# Minibinder variants against beta-hydroxyacyl-ACP dehydratase

The target is beta-hydroxyacyl-ACP dehydratase from Pseudomonadota.

Target sequence: MAETSRVIGFTELKERYLPQRYPLLLLDRVTGFAAGEWIEAIKAVTGNSPDLVGHFPERAILPGSAMMQSFAQLGIVFFKVTNGALADNELTVVTSFKIRLMAPVIPGEIMRLRLAARRFSPTVGVFRGDAEVDGRKVAAVTLTIAKTRLSTYADIPW

Starting binder sequence: SREAYEMVESLFQEFLRQRDEQGTIDSLEIIVLNEDGNEVLHEVFRGTEPVAEIEARVEAAREQLN

A model of the two together, with the target as the first chain:
């Protein structure tokens, strides 16, 4: 019975789920999900990653900003696998983010990200999650993501 | 450590970016743990705080994380 994990590969993520593009697309593969309940993905960190460009020349680490963005993108996919596609004038935004930093992530490592819904509705989700590398937890997170309309940000004069 | 400070600083910069672009982010909470699992930093930034005050707290975190 499959509510079994469905893999969403990079091409499908880019084409159907995420609006971000190189170099801001920060998930490589969704490895499984249960709609309305949880989602998991990976992000490979390479020495050639643009996230590292201009970052500290003495030692390359994945910046915390990239972790935050990867979790936010995983939340977008969660919304879409649970509720279907967003309308053309809709987007998701992070409204709160809490992170417990436990270890850095360095080139050559693969982050495994997980989110589970603590509360979820068609317009807002509260998630608990974590990131692991080689079975060790590097971060634990709580985040709130809201679905909103483009006109909410202020009308741009045309 | 420098790595911990760098992580905190990058999160702070992303928080400011989202605040400036979207105006919707209300809070960023950062906790840094050492190898023993103890908290060595705990900061909460609100969307309404002046940028200069946030920057001062981030610079002070450099000393706490050394």
């Amino acid at each position: 019975m499959a509510e079994t994990s469905r893999v969403i590969g990079f091409t499908e993520l880019k084409e159907r789920y995420l609006p971000q593009r190189y170099p801001l697309l920060l998930l490589d593969r969704v490895t499984g999900f249960a709609a309305g309940e949880w989602i998991e993905a990976i992000k490979a960190v390479t020495g050639n990653s643009p996230d590292l460009v201009g970052h500290f020349p003495e030692r390359a680490i994945l910046p915390g900003s990239a972790m935050m963005q990867s979790f936010a993108q995983l939340g977008i996919v969660f919304f879409k696998v649970t509720n279907g596609a967003l309308a053309d004038n809709e987007l998701t935004v992070v409204t709160s983010f809490k992170i417990r930093l436990m270890a850095p992530v360095i080139p050559g490592e693969i982050m495994r990200l997980r989110l589970a819904a603590r509360r979820f509705s068609p317009t807002v989700g509260v998630f608990r999650g974590d990131a692991e590398v080689d079975g060790r937890k590097v971060a634990a997170v709580t985040l709130t993501i809201a679905k909103t309309r483009l006109s909410t940000y202020a009308d741009i004069p045309w | 450590s420098r790595e911990a400070y760098e992580m905190v600083e990058s999160l702070f910069q992303e928080f400011l970016r989202q605040r400036d672009e979207q105006g919707t982010i209300d809070s960023l909470e950062i906790i840094v743990l050492n190898e023993d699992g103890n908290e060595v930093l705990h900061e909460v930034f609100r969307g309404t705080e002046p940028v200069a005050e946030i920057e001062a707290r981030v610079e002070a975190a450099r000393e706490q994380l050394n």

All structures and effects on binding described here come from computational prediction, not from laboratory measurement.

## The first helix and the paired strand

Round 1 makes two swaps in the binder's first helix, E6H and M7Y. The variant's predicted affinity is lower than that of the starting design, which remains the current lead. H6 reaches target H55, where E6 had no stable partner. Y7 keeps the methionine's contacts with target I61 and L101 but trades M67 for P104. Binder R2 also gains a salt bridge to target E58, and binder V32 meets target L101. The aromatic ring may fit poorly despite these added contacts, though neither swap is tested alone.

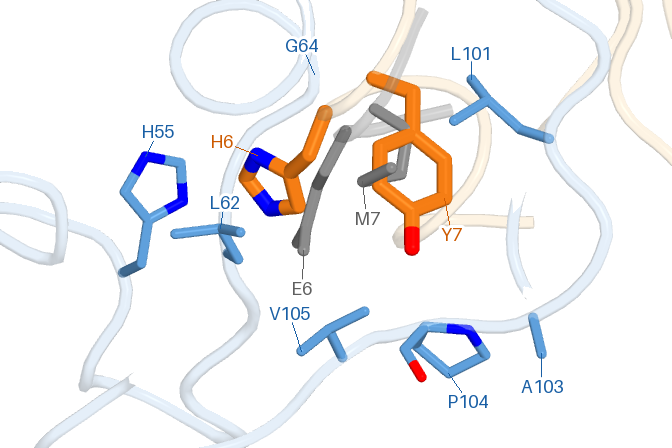
M7Y and E6H near target H55, L101 and P104, with old side chains gray, new ones orange and target residues blue. The close-ups each come from a single predicted structure, whose polar contacts are dashed; a bond that most other predictions lack is treated as absent in the text.

Round 2 combines S10H in the helix with E29Y in the binder's first strand. With these swaps, the binder is predicted to grip the target far worse. In the current lead, S10 hydrogen-bonds to the backbone of target G64 and S65, while E29 pairs with the backbone of target F97 and I99 and lies against K98. The variant cannot be placed reliably on the target, so crowding by either ring is only a possible explanation.

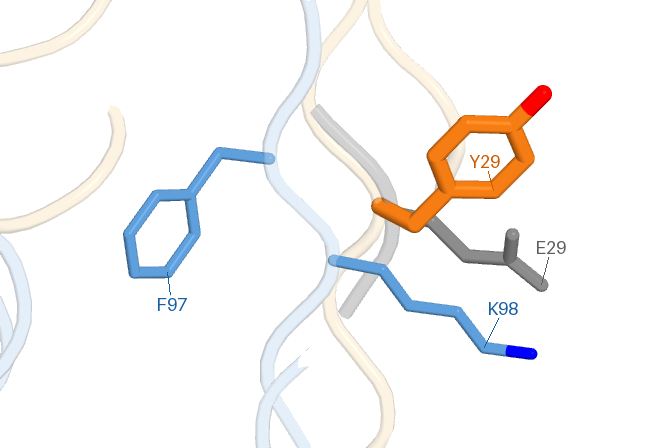
E29Y beside target F97 and K98.

Round 3 shortens an acidic helix residue with E14D. As a result, predicted affinity is lost. E14 rests against target S65, M68 and Q69 and hydrogen-bonds to Q69. Aspartate keeps that bond but no longer packs against Q69, which suggests that the extra methylene of glutamate helps cover this target helix.

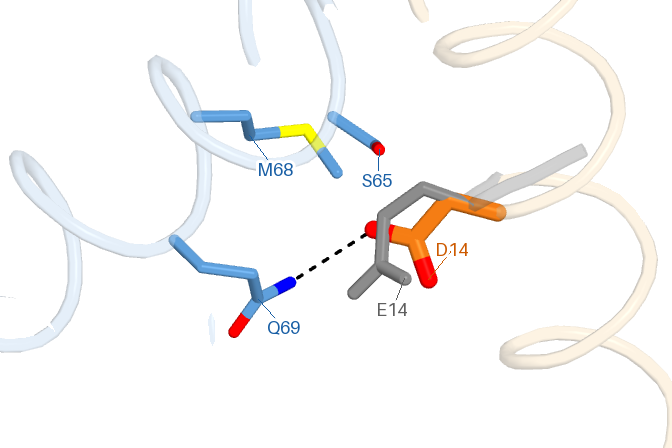
E14D with target S65, M68 and Q69.

Round 4 introduces M7Q together with V51T in the binder's second helix. Modelled affinity is higher, and this variant becomes the current lead. Q7 gives up target M67 but still lies against I61 and L101, and it adds hydrogen bonds to the backbone of target L62 and G64. Glutamine offers roughly methionine's reach with an amide suited to exposed backbone. Position 51 has no lasting target contact before or after, so Q7 is the likelier contributor, although it is not isolated.

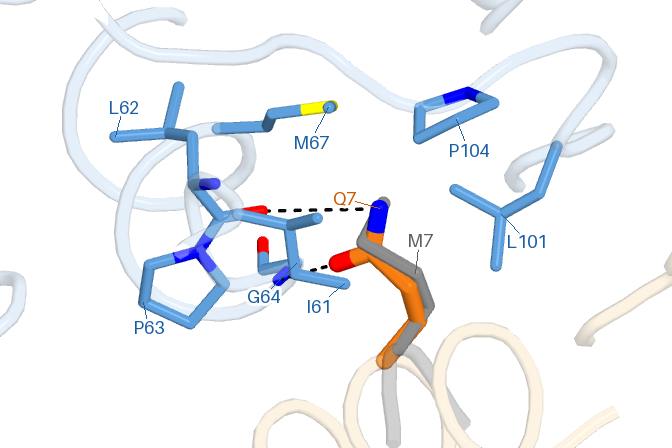
M7Q among target I61, L62, G64, M67 and L101.

Round 5 places L28E in the first strand. The binder is expected to hold the target far less well. L28 sits against target F97, whereas glutamate only grazes F97 and M68. Binder Q7 also loses target I61, while binder V32 gains target L101. A carboxylate is probably costly to bury beside these nonpolar side chains.

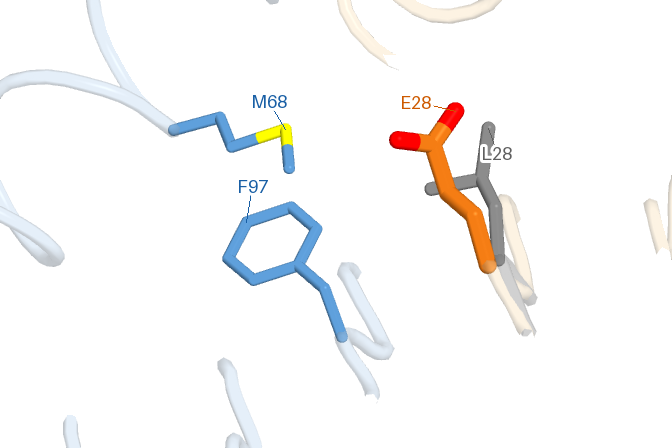
L28E next to target M68 and F97.

## The helix face around target G64

Round 6 pairs Q7M with S10A. The two swaps cost predicted affinity. Methionine regains target M67 but forfeits the hydrogen bonds to L62 and G64. Alanine, lacking serine's hydroxyl, loses the bonds to target G64 and S65 and merely brushes that segment. The result is consistent with this stretch of backbone preferring polar partners, though the share of each swap is unknown.

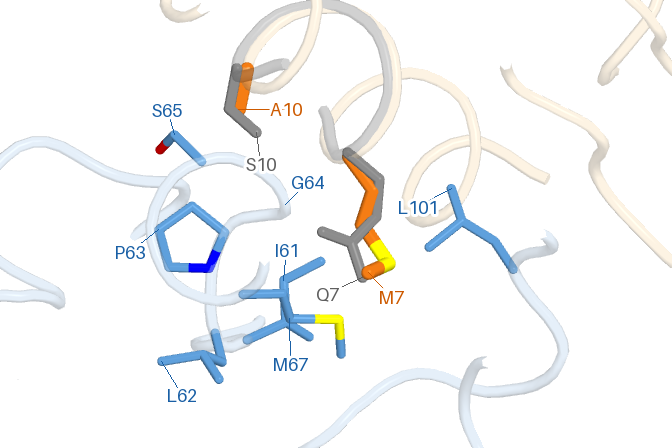
Q7M and S10A alongside target L62, G64, S65 and M67.

Round 7 tests R2L and S10N. Computed affinity is lower than that of the current lead. L2 removes a positive charge near target R59 but also loses arginine's contact with target F56. N10 keeps the backbone hydrogen bonds, adds another to target S65 and presses against P63 and S65, while binder E14 stops packing against target Q69. The larger side chain may displace the helix, but the contacts do not settle the cause.

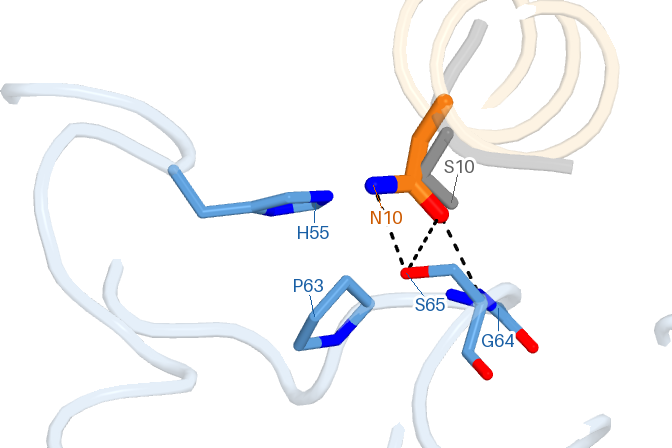
S10N near target H55, P63, G64 and S65.

Round 8 makes the single helix swap L11N. With it, the predicted grip is far weaker. L11 nestles against target G64, M68 and I99, and the asparagine variant yields no trustworthy bound arrangement. A polar amide is presumably a poor substitute for leucine in this largely hydrophobic spot.

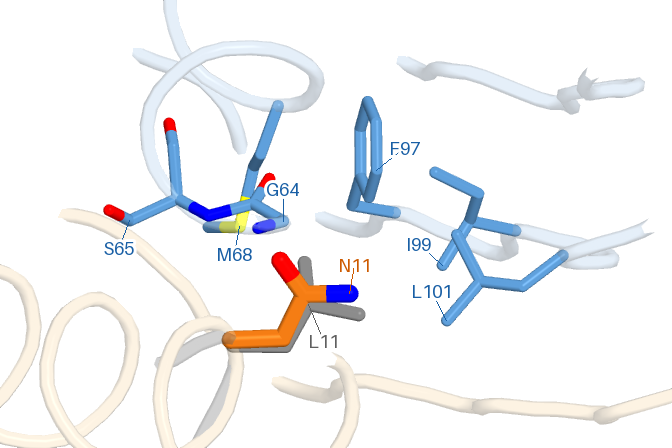
L11N amid target G64, M68, F97 and I99.

## The strand edge along target F97

Round 9 puts E29W into the first strand. As a result, much predicted affinity is lost. Tryptophan preserves the backbone pairing with target F97 and I99 and still lies against K98, but it cannot form the salt bridge that E29 makes with that lysine in the current lead. Binder I30 also loses its contact with target I99. Both the missing charge and the disturbed packing may contribute.

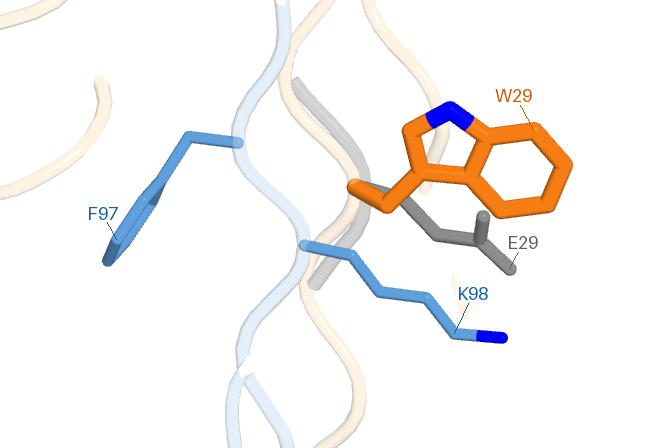
E29W beside target F97 and K98.

Round 10 combines E29W with R2N. The variant's predicted affinity is lower than the current lead's. The salt bridge to target K98 and the contact between binder I30 and target I99 again disappear. N2 only skims target F56 and carries no charge to repel target R59. That relief might explain why the drop is smaller than with E29W alone.

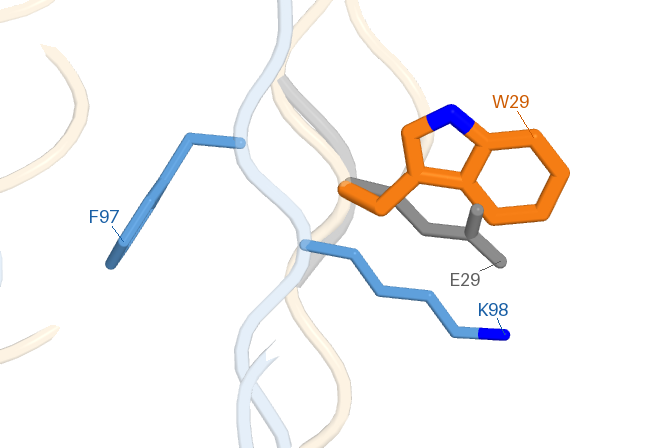
E29W, with target F97 and K98 drawn.

Round 11 tries L28M. The binder is modelled to grip about the same, and the current lead keeps leucine. Methionine maintains contact with target F97 and also reaches M68, while binder E39 loses its salt bridge to target R100. Set against L28E, this suggests that nonpolar character matters more here than exact shape.

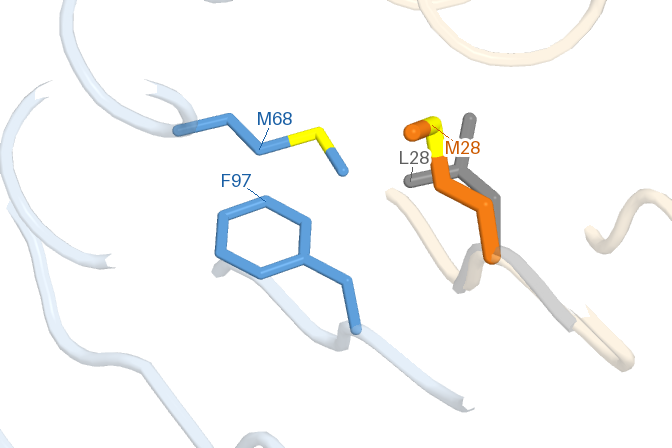
L28M next to target M68 and F97.

Round 12 changes the neighbouring strand residue with S27Y. Predicted affinity is neither gained nor lost, and the swap is not retained. The backbone bond to target F97 persists, the ring adds contact with target S96, and binder R2 forms a salt bridge with target E58. Position 27 appears to work mainly through its backbone, which either residue supplies.

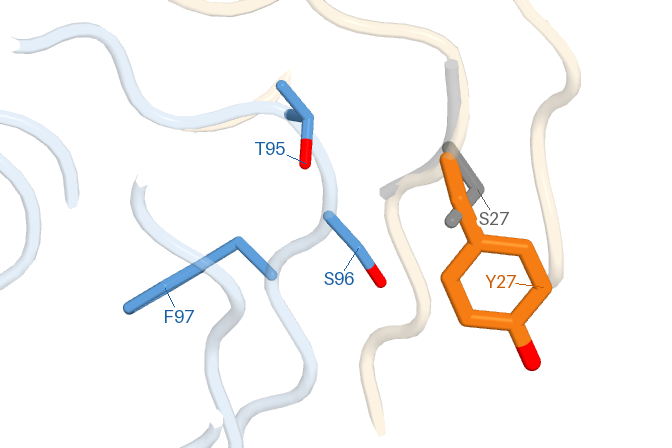
S27Y along target T95, S96 and F97.

## The helix, its margins and the strand

Round 13 makes F12V in the first helix. Predicted affinity is higher, and the variant becomes the current lead, carrying M7Q and V51T with it. Neither phenylalanine nor valine makes a stable target contact here, so the contacts do not explain the gain. An effect on the binder's own packing is possible.

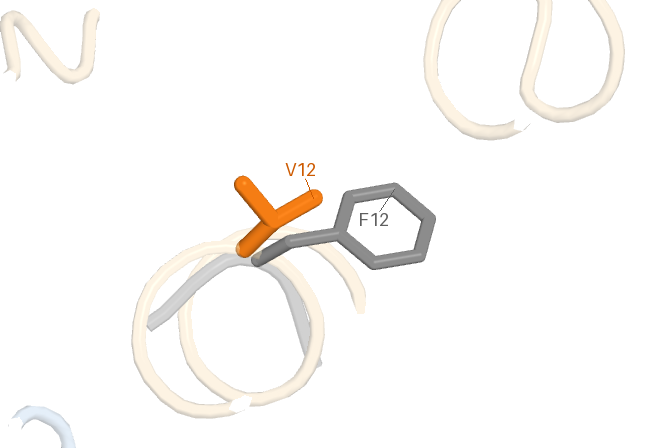
F12V, with no target residue near enough to be drawn.

Round 14 tests R2M near the start of the helix. The expected grip is about the same, so arginine stays. In the current lead, R2 sits close to the like charge of target R59, which methionine touches only lightly. Removing that repulsion seems to count for little in this design.

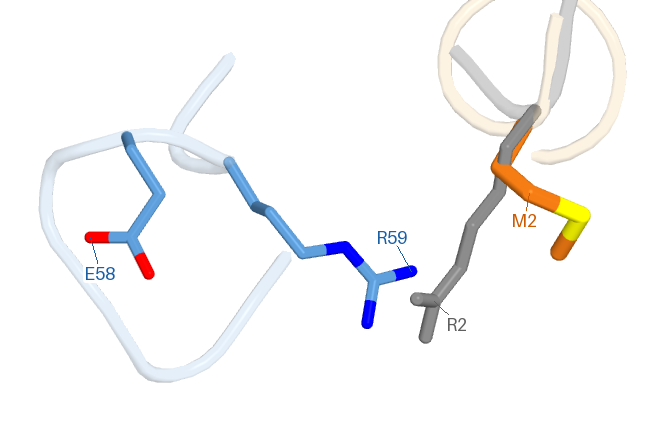
R2M near target E58 and R59.

Round 15 adds a methyl group with S10T. Computed affinity is essentially unchanged, and serine is kept. Threonine preserves the hydrogen bonds to the backbone of target G64 and S65 and adds contact with P63. A small hydroxyl-bearing residue seems to suit this site, although the alanine, asparagine and histidine variants each carried a second swap.

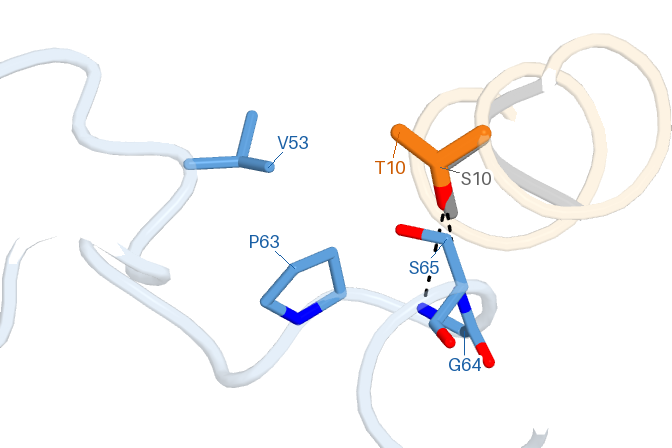
S10T with target P63, G64 and S65.

Round 16 combines E6M in the helix with I30K in the strand. Predicted affinity is far lower than that of the current lead. E6 has no consistent target partner, while I30 rests against target I99. No dependable complex emerges for the variant. A lysine charge facing a hydrophobic side chain is the more plausible cause, but E6M cannot be excluded.

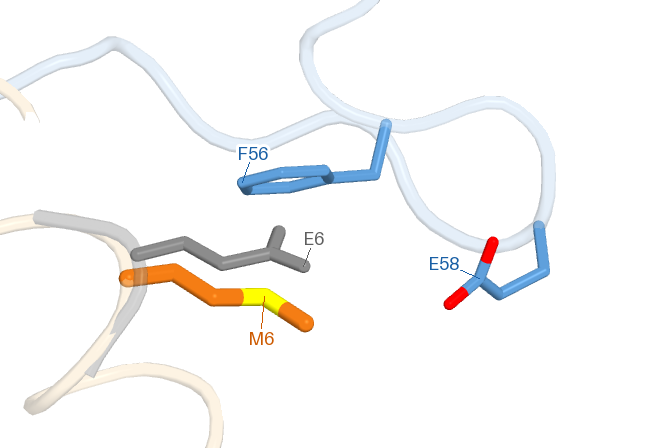
E6M near target F56 and E58.

Round 17 makes Q22S at the end of the first helix. The binder is predicted to hold on about as well as before, and the swap is not carried forward. Both residues make only glancing contact with target V93, which fits a peripheral role.

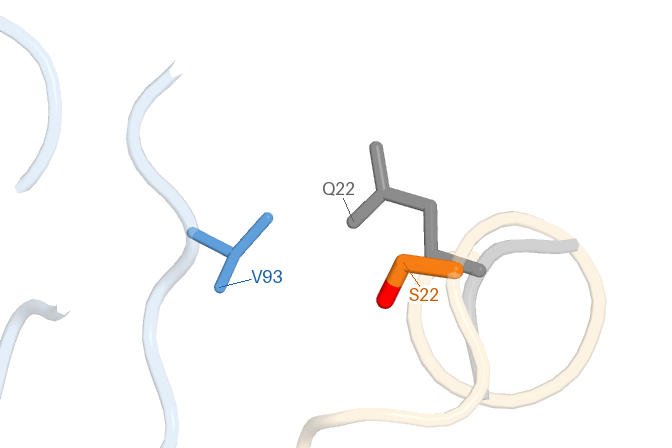
Q22S beside target V93.

Round 18 pairs two strand swaps, E29R and L33P. As a result, modelled affinity is lost. R29 keeps its backbone pairing but replaces the salt bridge to target K98 with a like charge. P33 still lies against target R100 and M102, but the backbone bond to L101 is gone, as fits a residue with no amide hydrogen. Either change could be responsible, and new contacts from binder L11 and V32 to target L101 apparently do not compensate.

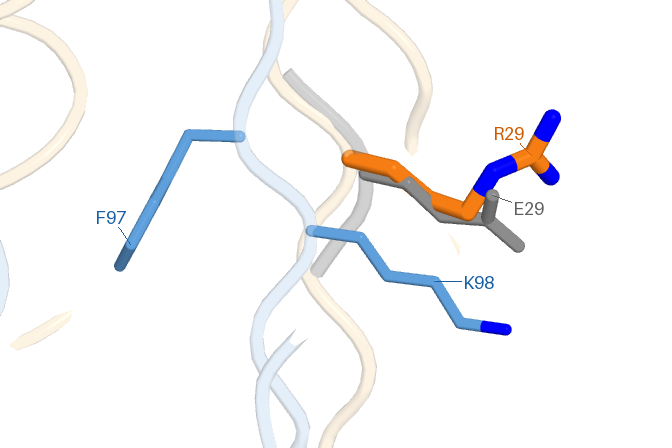
E29R beside target F97 and K98.

## The whole interface

The best design is the round 13 variant, with M7Q, F12V and V51T. It is predicted to bind far better than the starting design, and its interface is modelled with confidence.

Final binder sequence: SREAYEQVESLVQEFLRQRDEQGTIDSLEIIVLNEDGNEVLHEVFRGTEPTAEIEARVEAAREQLN

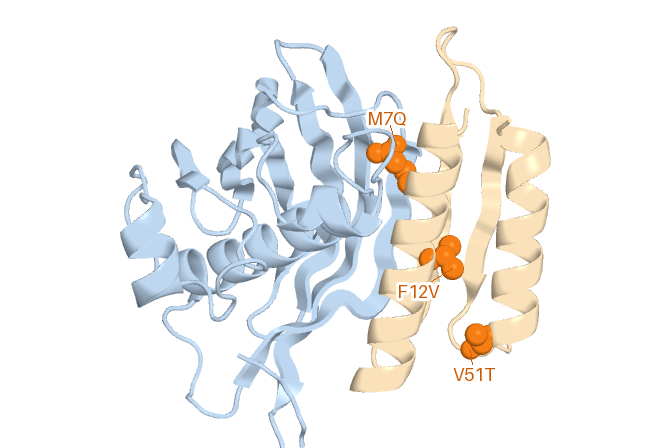
The final complex, with the target pale blue, the binder pale orange and side chains that differ from the start as orange spheres.

The predictions favor a binder that extends the target's sheet, with binder residues 26, 27, 29, 31 and 33 bonding to the backbone of target T95, F97, I99 and L101. Along this strand, they favor leucine or methionine at 28 against target F97, a nonpolar residue at 30 against target I99, and glutamate at 29 opposite target K98.

On the binder's helix, they favor leucine at 11 against target M68 and I99, and glutamate over aspartate at 14. Glutamine at 7 and serine or threonine at 10 supply polar partners for the target backbone, with Q7 bonding to target L62 and S10 to target G64 and S65 in the final model. Valine is preferred to phenylalanine at binder position 12, for reasons the contacts leave open.

The clearest things to avoid in the binder are a polar residue such as asparagine at 11, an acid at 28 and tryptophan at 29. Evidence from paired swaps also argues against rings at 7 or 10, positive charges at 29 or 30, and proline at 33. Extra contacts alone do not reliably raise predicted affinity, which seems to depend more on matching each side chain to the chemistry it faces.